# Reshaping a helical minibinder against a bacterial nuclease

A phenylalanine lies on a strand of the putative pre-16S rRNA nuclease from bacteria, just beyond a loop bearing proline, leucine and methionine. This greasy patch, bordered by charged residues, was the site for a 74-residue minibinder with two helices.

Target sequence: MKYLSIDYGAKRVGLAVSDPLGAMAFPLGTIHRTTRDALFAELLRIITKENIEAVVVGLPLSHDTGPNQVQGEQEQLIVRQVKNFAASLGRRIDLPIHLVDEYLTTQEAVARLRESGVSGKRISQVKDAHAAVCILESFLASQKP

Starting binder sequence: SRELTAAERAQNARRRAEFRRLRERQRELEARALRETGGPPTSPEFRALEAEIRRKFREAEEILRRRRERRAAQ

A model of the two together, with the target as the first chain:
Amino acid sequence: MKYLSIDYGAKRVGLAVSDPLGAMAFPLGTIHRTTRDALFAELLRIITKENIEAVVVGLPLSHDTGPNQVQGEQEQLIVRQVKNFAASLGRRIDLPIHLVDEYLTTQEAVARLRESGVSGKRISQVKDAHAAVCILESFLASQKP
Amino acid sequence: SRELTAAERAQNARRRAEFRRLRERQRELEARALRETGGPPTSPEFRALEAEIRRKFREAEEILRRRRERRAAQ
């Protein structure tokens, strides 16, 4: 099954795609958000072009890692926005949509870039596409017996 | 229905291991280019790696077609 993963963000949307055996994830890049209609039009174009059979959407669940002891109203709003995005996409396509916790996969993406010697400034430039790959790799690993 | 045979699972596992190796090399080249030029990799090695990954991707489609044909013949 060929998957598209989506790292949904306020300004940018990170994308990755799998091979049809689900062995590897490839980064597709980033959509810079303009309008809601433009975002969905580009996603539908990609889904058709890449012959996508299912979608994986990262869910930005918070994690208490110190003084951040509250999932504030802003974090709950972001999670709700992602769920609303997934529901809207589901109304536009007849494909399965999976929601997955992206907290650990985002941390993994940043860690991989740091281990490779990429500076903190450059990490912020590329992390969205790497996060989408990590989301998809984690999902594919959970789907294989 | 969609349950994989032992041979199909072994084939998938071998392919995943090979793709992990190719993906690791790809990440190494991407990180090097980002450190050295701030942009995407353009080396002949990276292009050859991309070509090999694309070839493996096309093989996946053929593998799926053969599996479907085998099930239809049963």
């Amino acid at each position: 099954m060929k998957y598209l993963s989506i790292d949904y963000g306020a300004k940018r949307v990170g994308l990755a795609v799998s091979d049809p055996l689900g062995a590897m994830a490839f980064p597709l890049g980033t959509i810079h958000r303009t309008t809601r209609d433009a975002l969905f039009a580009e996603l539908l174009r990609i889904i058709t072009k890449e012959n996508i059979e299912a979608v994986v959407v990262g869910l930005p669940l918070s994690h208490d890692t110190g003084p951040n002891q509250v999932q504030g109203e802003q974090e709950q709003l972001i999670v709700r926005q992602v769920k609303n995005f997934a529901a809207s996409l589901g109304r536009r396509i007849d494909l399965p949509i999976h929601l997955v916790d992206e907290y650990l996969t985002t941390q993994e993406a940043v860690a991989r870039l740091r281990e490779s010697g990429v500076s903190g400034k450059r990490i912020s430039q590329v992390k969205d596409a790497h996060a989408a790959v990590c989301i998809l790799e984690s999902f594919l690993a959970s789907q294989k017996p | 229905s969609r349950e994989l045979t032992a041979a199909e699972r072994a084939q998938n596992a071998r392919r995943r291991a090979e793709f992990r190796r190719l993906r690791e090399r790809q990440r190494e080249l991407e990180a090097r280019a980002l450190r050295e030029t701030g942009g995407p990799p353009t080396s002949p090695e990276f292009r050859a790696l991309e070509a090999e990954i694309r070839r493996k991707f096309r093989e996946a489609e053929e593998i799926l077609r053969r599996r479907r044909e085998r099930r239809a013949a049963q």

Every structure and outcome here reflects how a prediction model saw the interface, and none came from an experiment. Each mutant was compared with the parent sequence, meaning the best design up to that point. All substitutions were in the binder.

## F19L

In the first helix, binder F19 rested against A23 and M24 of the target loop. With leucine there, predicted affinity was much higher, and the mutant became the parent sequence. L19 kept target M24 and exchanged A23 for D19 and F26. The smaller, branched side chain may have settled more easily toward the target's aromatic ring.

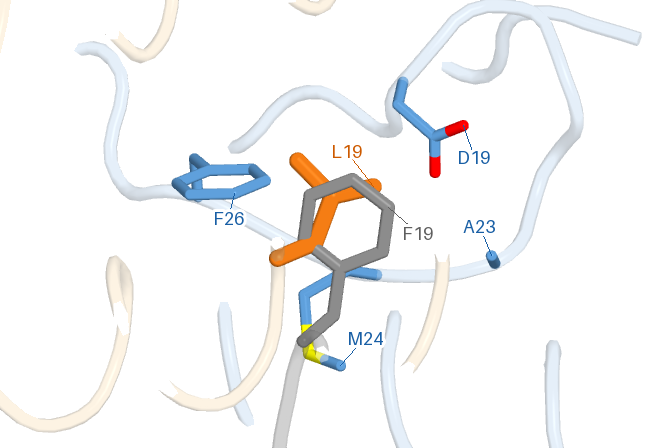
F19L with target D19, A23, M24 and F26, showing the old side chain in gray, the new one in orange and target residues in blue. Each close-up shows one of several predicted models, with close polar atoms joined by dashes; some don't hold up in repeat predictions, and the text doesn't count them.

## E30M

Binder E30, farther along the first helix, only grazed target P27 and H130. The methionine mutant was far inferior by the score and was discarded. M30 brushed P27 alone, while binder R23 left P27 and formed a salt bridge with target E137. The substitution apparently removed a charge without finding a hydrophobic niche in return.

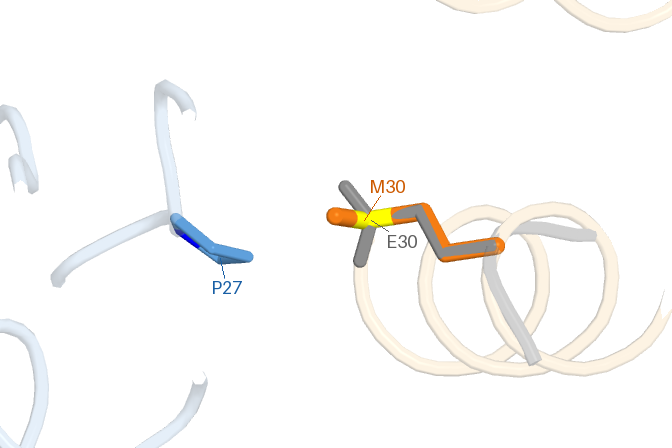
E30M with target P27, the old binder superimposed on the new pose.

## P44A

Binder P44, in the second helix, had no consistent partner on the target. Alanine left predicted affinity essentially unchanged, so proline stayed. A44 also lay clear of the target, which probably explained the indifference.

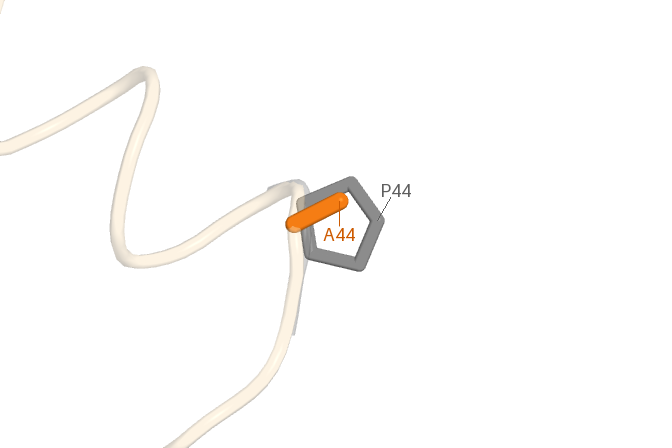
P44A, with no target residue near enough to draw.

## T37H

Late in the first helix, binder T37 made glancing contact with target R122. The histidine mutant scored level with the parent sequence and was not adopted. Its ring likewise only skimmed R122, suggesting that extra bulk had little to engage here.

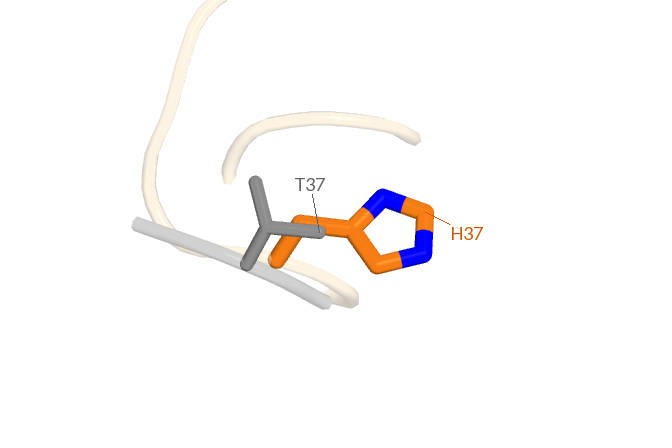
T37H, with no target residue within drawing range.

## L19H

Binder L19 sat against target D19, M24 and F26. By the model, histidine made the design much less likely to bind, and leucine was retained. H19 touched target M24 and A25 and formed hydrogen bonds to the A25 backbone and to E137. However, both it and binder R23 lost target F26. The new polar interactions seemingly could not repay the loss of hydrophobic contact with that ring.

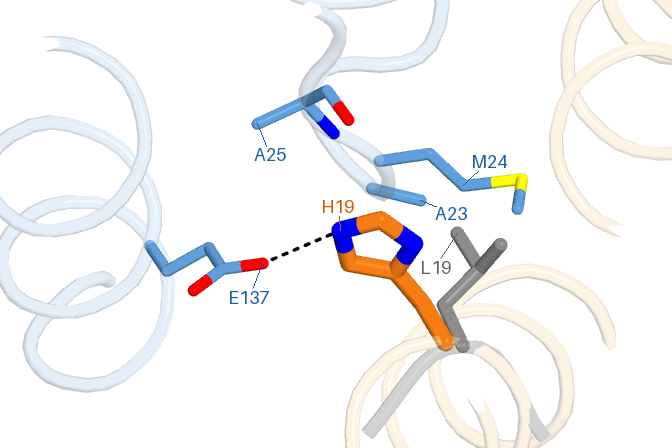
L19H with target A23, M24, A25 and E137, the old binder overlaid on the new pose.

## R23V and A31S

In the first helix, binder R23 stretched across target M24, F26 and P27, while binder A31 lightly touched target S116 and V118. Predicted affinity was far lower for the double mutant, which was dropped. The model could not place it reliably, so no new contacts could be read. Valine may have been too short to cover the patch as arginine had, but this mutant alone could not separate the substitutions.

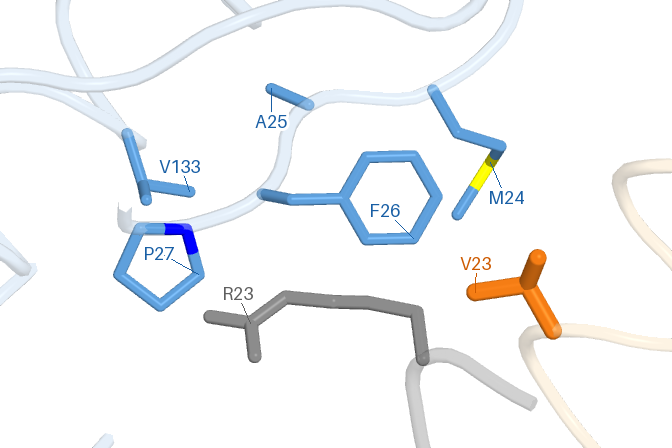
R23V with target M24, A25, F26, P27 and V133.

## A31S

Serine next replaced binder A31 by itself, at its faint contact with target S116 and V118. The score hardly moved, and the parent sequence stood. S31 made no lasting contact with the target. Since serine was tolerated alone, R23V was the likelier cause of the preceding loss.

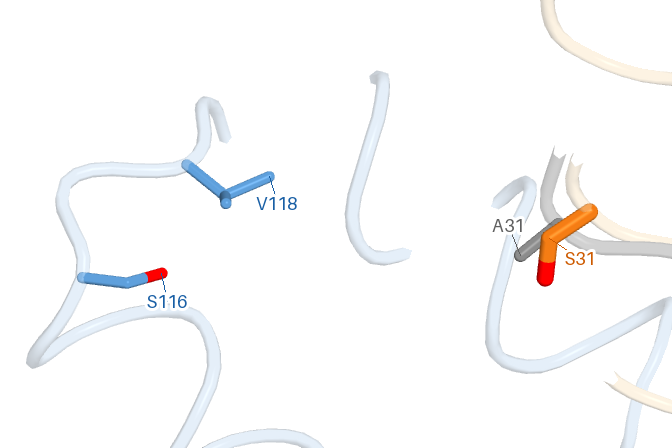
A31S with target S116 and V118.

## R15Y and I63V

Binder R15, in the first helix, leaned on target L21. Binder I63, in the second, had lost its contact with L21 when F19L was introduced. The double mutant was superior by the score, and both substitutions were carried forward. Y15 touched target D19 as well as L21, while V63 stayed off the target. A flat ring could plausibly cover the loop better than a flexible, charged chain, but neither substitution was tested alone, so the gain belonged to the pair.

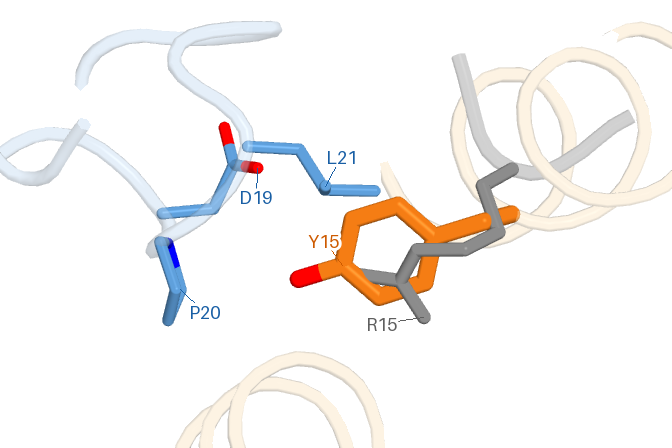
R15Y with target D19, P20 and L21.

## L19F

This substitution restored the original residue where binder L19 contacted target D19, M24 and F26. Predicted affinity was higher, making this the new parent sequence. F19 now lay against target D19, P20 and F26, rather than A23 and M24 as at the start. Binder Y15 gave up target D19, and binder F57 regained target V17.

Leucine had beaten phenylalanine earlier, so the preference evidently depended on context, here the presence of Y15 and V63. In both gains, a hydrophobic residue at binder position 19 reached target F26, which the histidine and the starting phenylalanine had not.

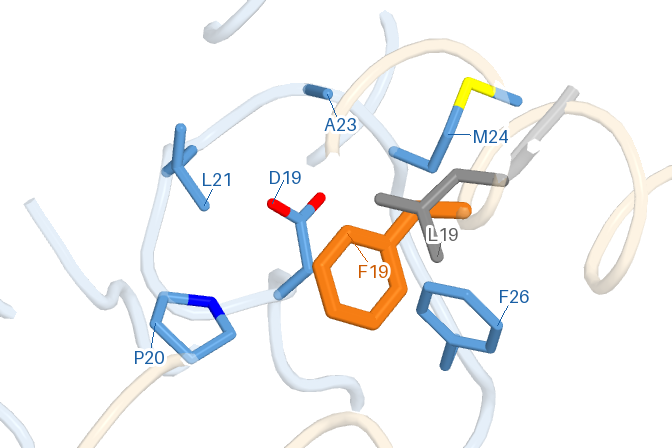
L19F with target D19, P20, L21, A23, M24 and F26.

## Y15V and R23Q

Binder Y15 touched target L21, while binder R23 lay over target M24 and F26 and hydrogen-bonded to the A25 backbone. The mutant was less likely to bind, by the model, and was set aside. V15 still reached L21, but Q23 kept only M24. Binder F19 also slipped from target P20 and F26 back to A23 and M24. Weaker coverage of F26 was a plausible cause, although the responsibility could not be assigned to either substitution.

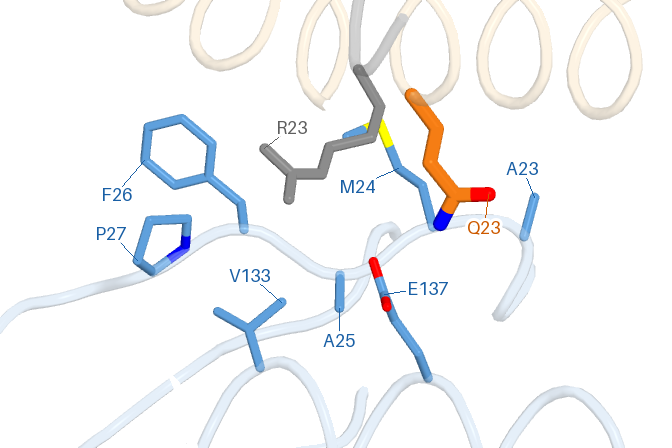
R23Q with target A23, M24, A25, F26, P27, V133 and E137.

## E50Q and F57W

In the second helix, binder E50 had no regular target partner, whereas binder F57 nestled among target K2, V17, S18, D19, P20 and F26. Together the substitutions made no appreciable difference to the score, and neither was kept. Q50 remained uninvolved, and W57 held the same contacts except K2 and S18. The site seemed to accommodate a larger aromatic ring without rewarding it.

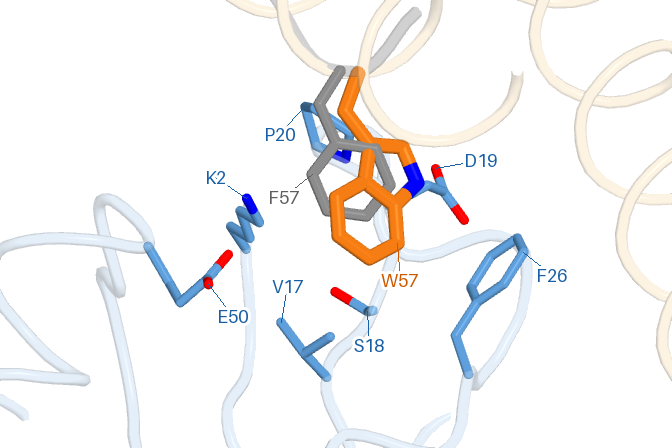
F57W with target K2, V17, S18, D19, P20, F26 and E50.

## R35I

Binder R35, in the first helix, was only marginally in contact with target R122. Predicted affinity was about the same with isoleucine, so arginine remained. I35 had no persistent target contact, and the position was probably too peripheral for its charge to matter.

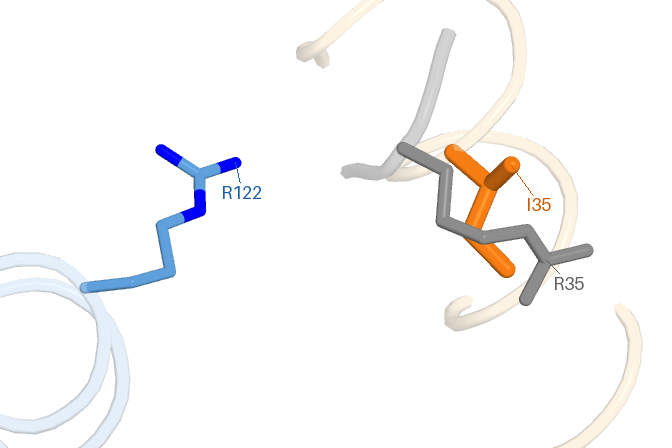
R35I with target R122.

## L34E

Binder L34 touched V126 on a target helix and used its backbone to hydrogen-bond with target R122. The model found the glutamate mutant about as likely to bind, and it was not retained. E34 lay against R122 and formed a salt bridge with it, but lost V126. An exposed ion pair competes with water, which may explain why the exchange brought no gain.

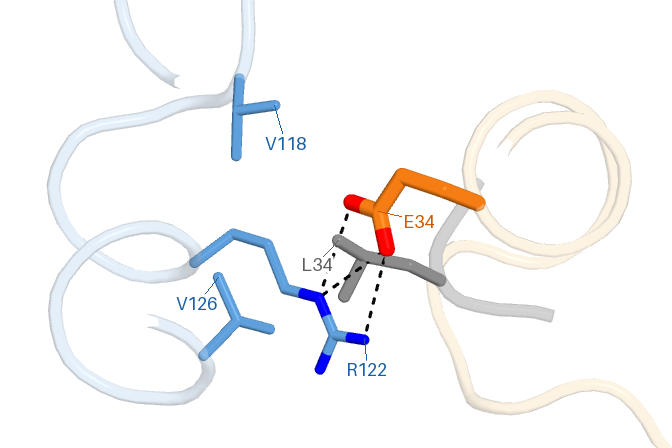
L34E with target V118, R122 and V126.

## R16K and I53K

Binder R16, in the first helix, contacted target L21 and A23 and hydrogen-bonded to the L21 backbone. Binder I53, in the second, rested on target F26. The double mutant proved far inferior by the score and was abandoned. No dependable bound structure emerged. A charged lysine beside F26 could have been costly, as could losing the arginine's hold on the loop.

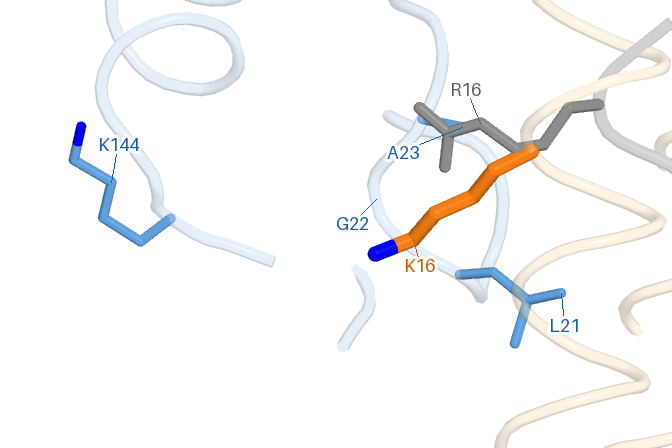
R16K with target L21, G22, A23 and K144.

## I53F

Binder I53, with its contact to target F26, was next replaced alone. Phenylalanine gave lower predicted affinity, so isoleucine stayed. F53 made no stable target contact, and binder N12 and F57 lost target L21 and V17, respectively. Hydrophobicity was apparently not enough here, and the compact, branched isoleucine probably fitted where a rigid ring could not.

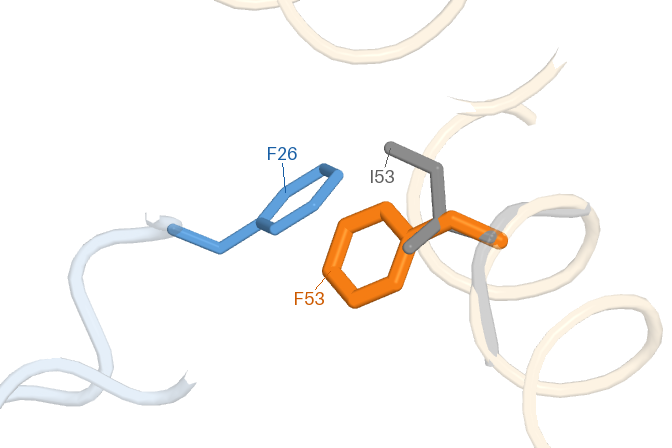
I53F with target F26.

## R16A

Alanine removed the side chain with which binder R16 touched target L21 and A23 and bonded to the L21 backbone. The score was little changed, and the parent sequence was kept. A16 only brushed target A23 and M24, while binder F19 picked up M24. The arginine thus appeared dispensable, pointing to I53K as the more probable problem in the double lysine mutant, though it was never tested alone.

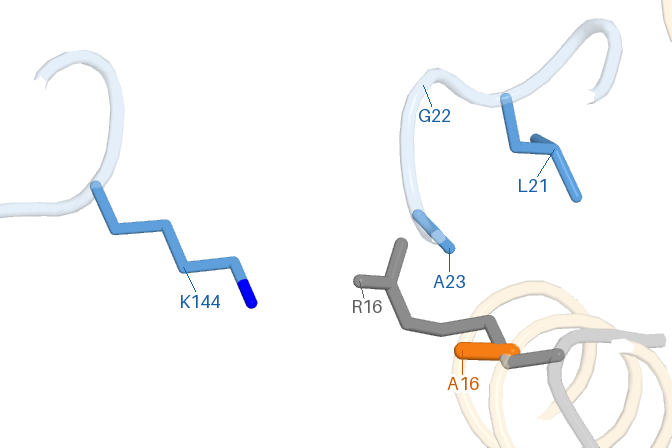
R16A with target L21, G22, A23 and K144.

## L34A

This substitution shortened binder L34, which touched target V126 and made a backbone hydrogen bond to target R122. The mutant was on a par with the parent sequence in predicted affinity and did not replace it. A34 merely grazed R122. With leucine, glutamate and alanine all scoring alike, this side chain seemed to contribute little.

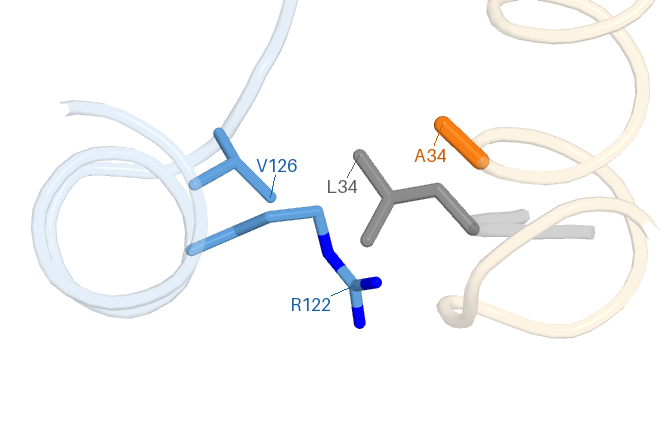
L34A with target R122 and V126.

## What the target favored

The best design was the one produced by L19F. It differed from the start only by R15Y and I63V, yet it was far superior by the score, and its interface was predicted with confidence.

Final binder sequence: SRELTAAERAQNARYRAEFRRLRERQRELEARALRETGGPPTSPEFRALEAEIRRKFREAEEVLRRRRERRAAQ

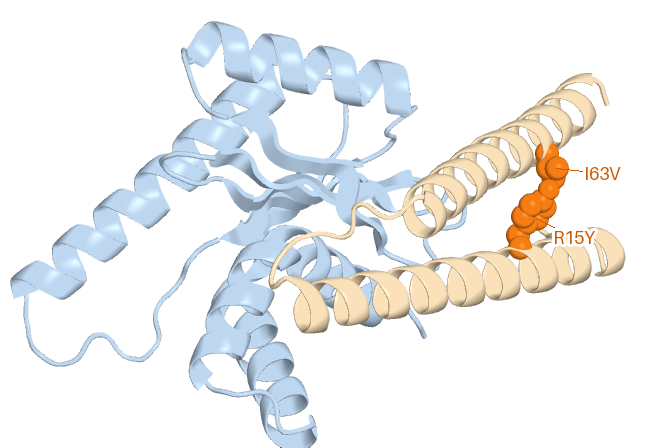
The final complex, with the target in pale blue, the binder in pale orange and side chains that differ from the start as orange spheres.

The predictions favored covering target F26 and the neighboring D19–M24 loop from both helices. Binder position 19 called for a hydrophobic residue able to reach F26, with leucine or phenylalanine preferred according to context. Position 23 appeared to need arginine's long reach, although both replacements came with a second substitution. Position 53 suited isoleucine, and position 57 accepted either aromatic ring tried. Tyrosine at position 15, beside target L21, was favored in combination with valine at 63.

In the final model, binder R27, R54 and E61 added salt bridges to target E137, E50 and K2, respectively, but their value was untested. The substitutions tried at binder positions 31, 34, 35, 37 and 44, and alanine at 16, made little difference. The predictions argued against histidine at binder position 19, methionine at 30, phenylalanine and probably lysine at 53, and probably shorter side chains at 23. Above all, they disfavored giving up contact with target F26, even in exchange for new hydrogen bonds.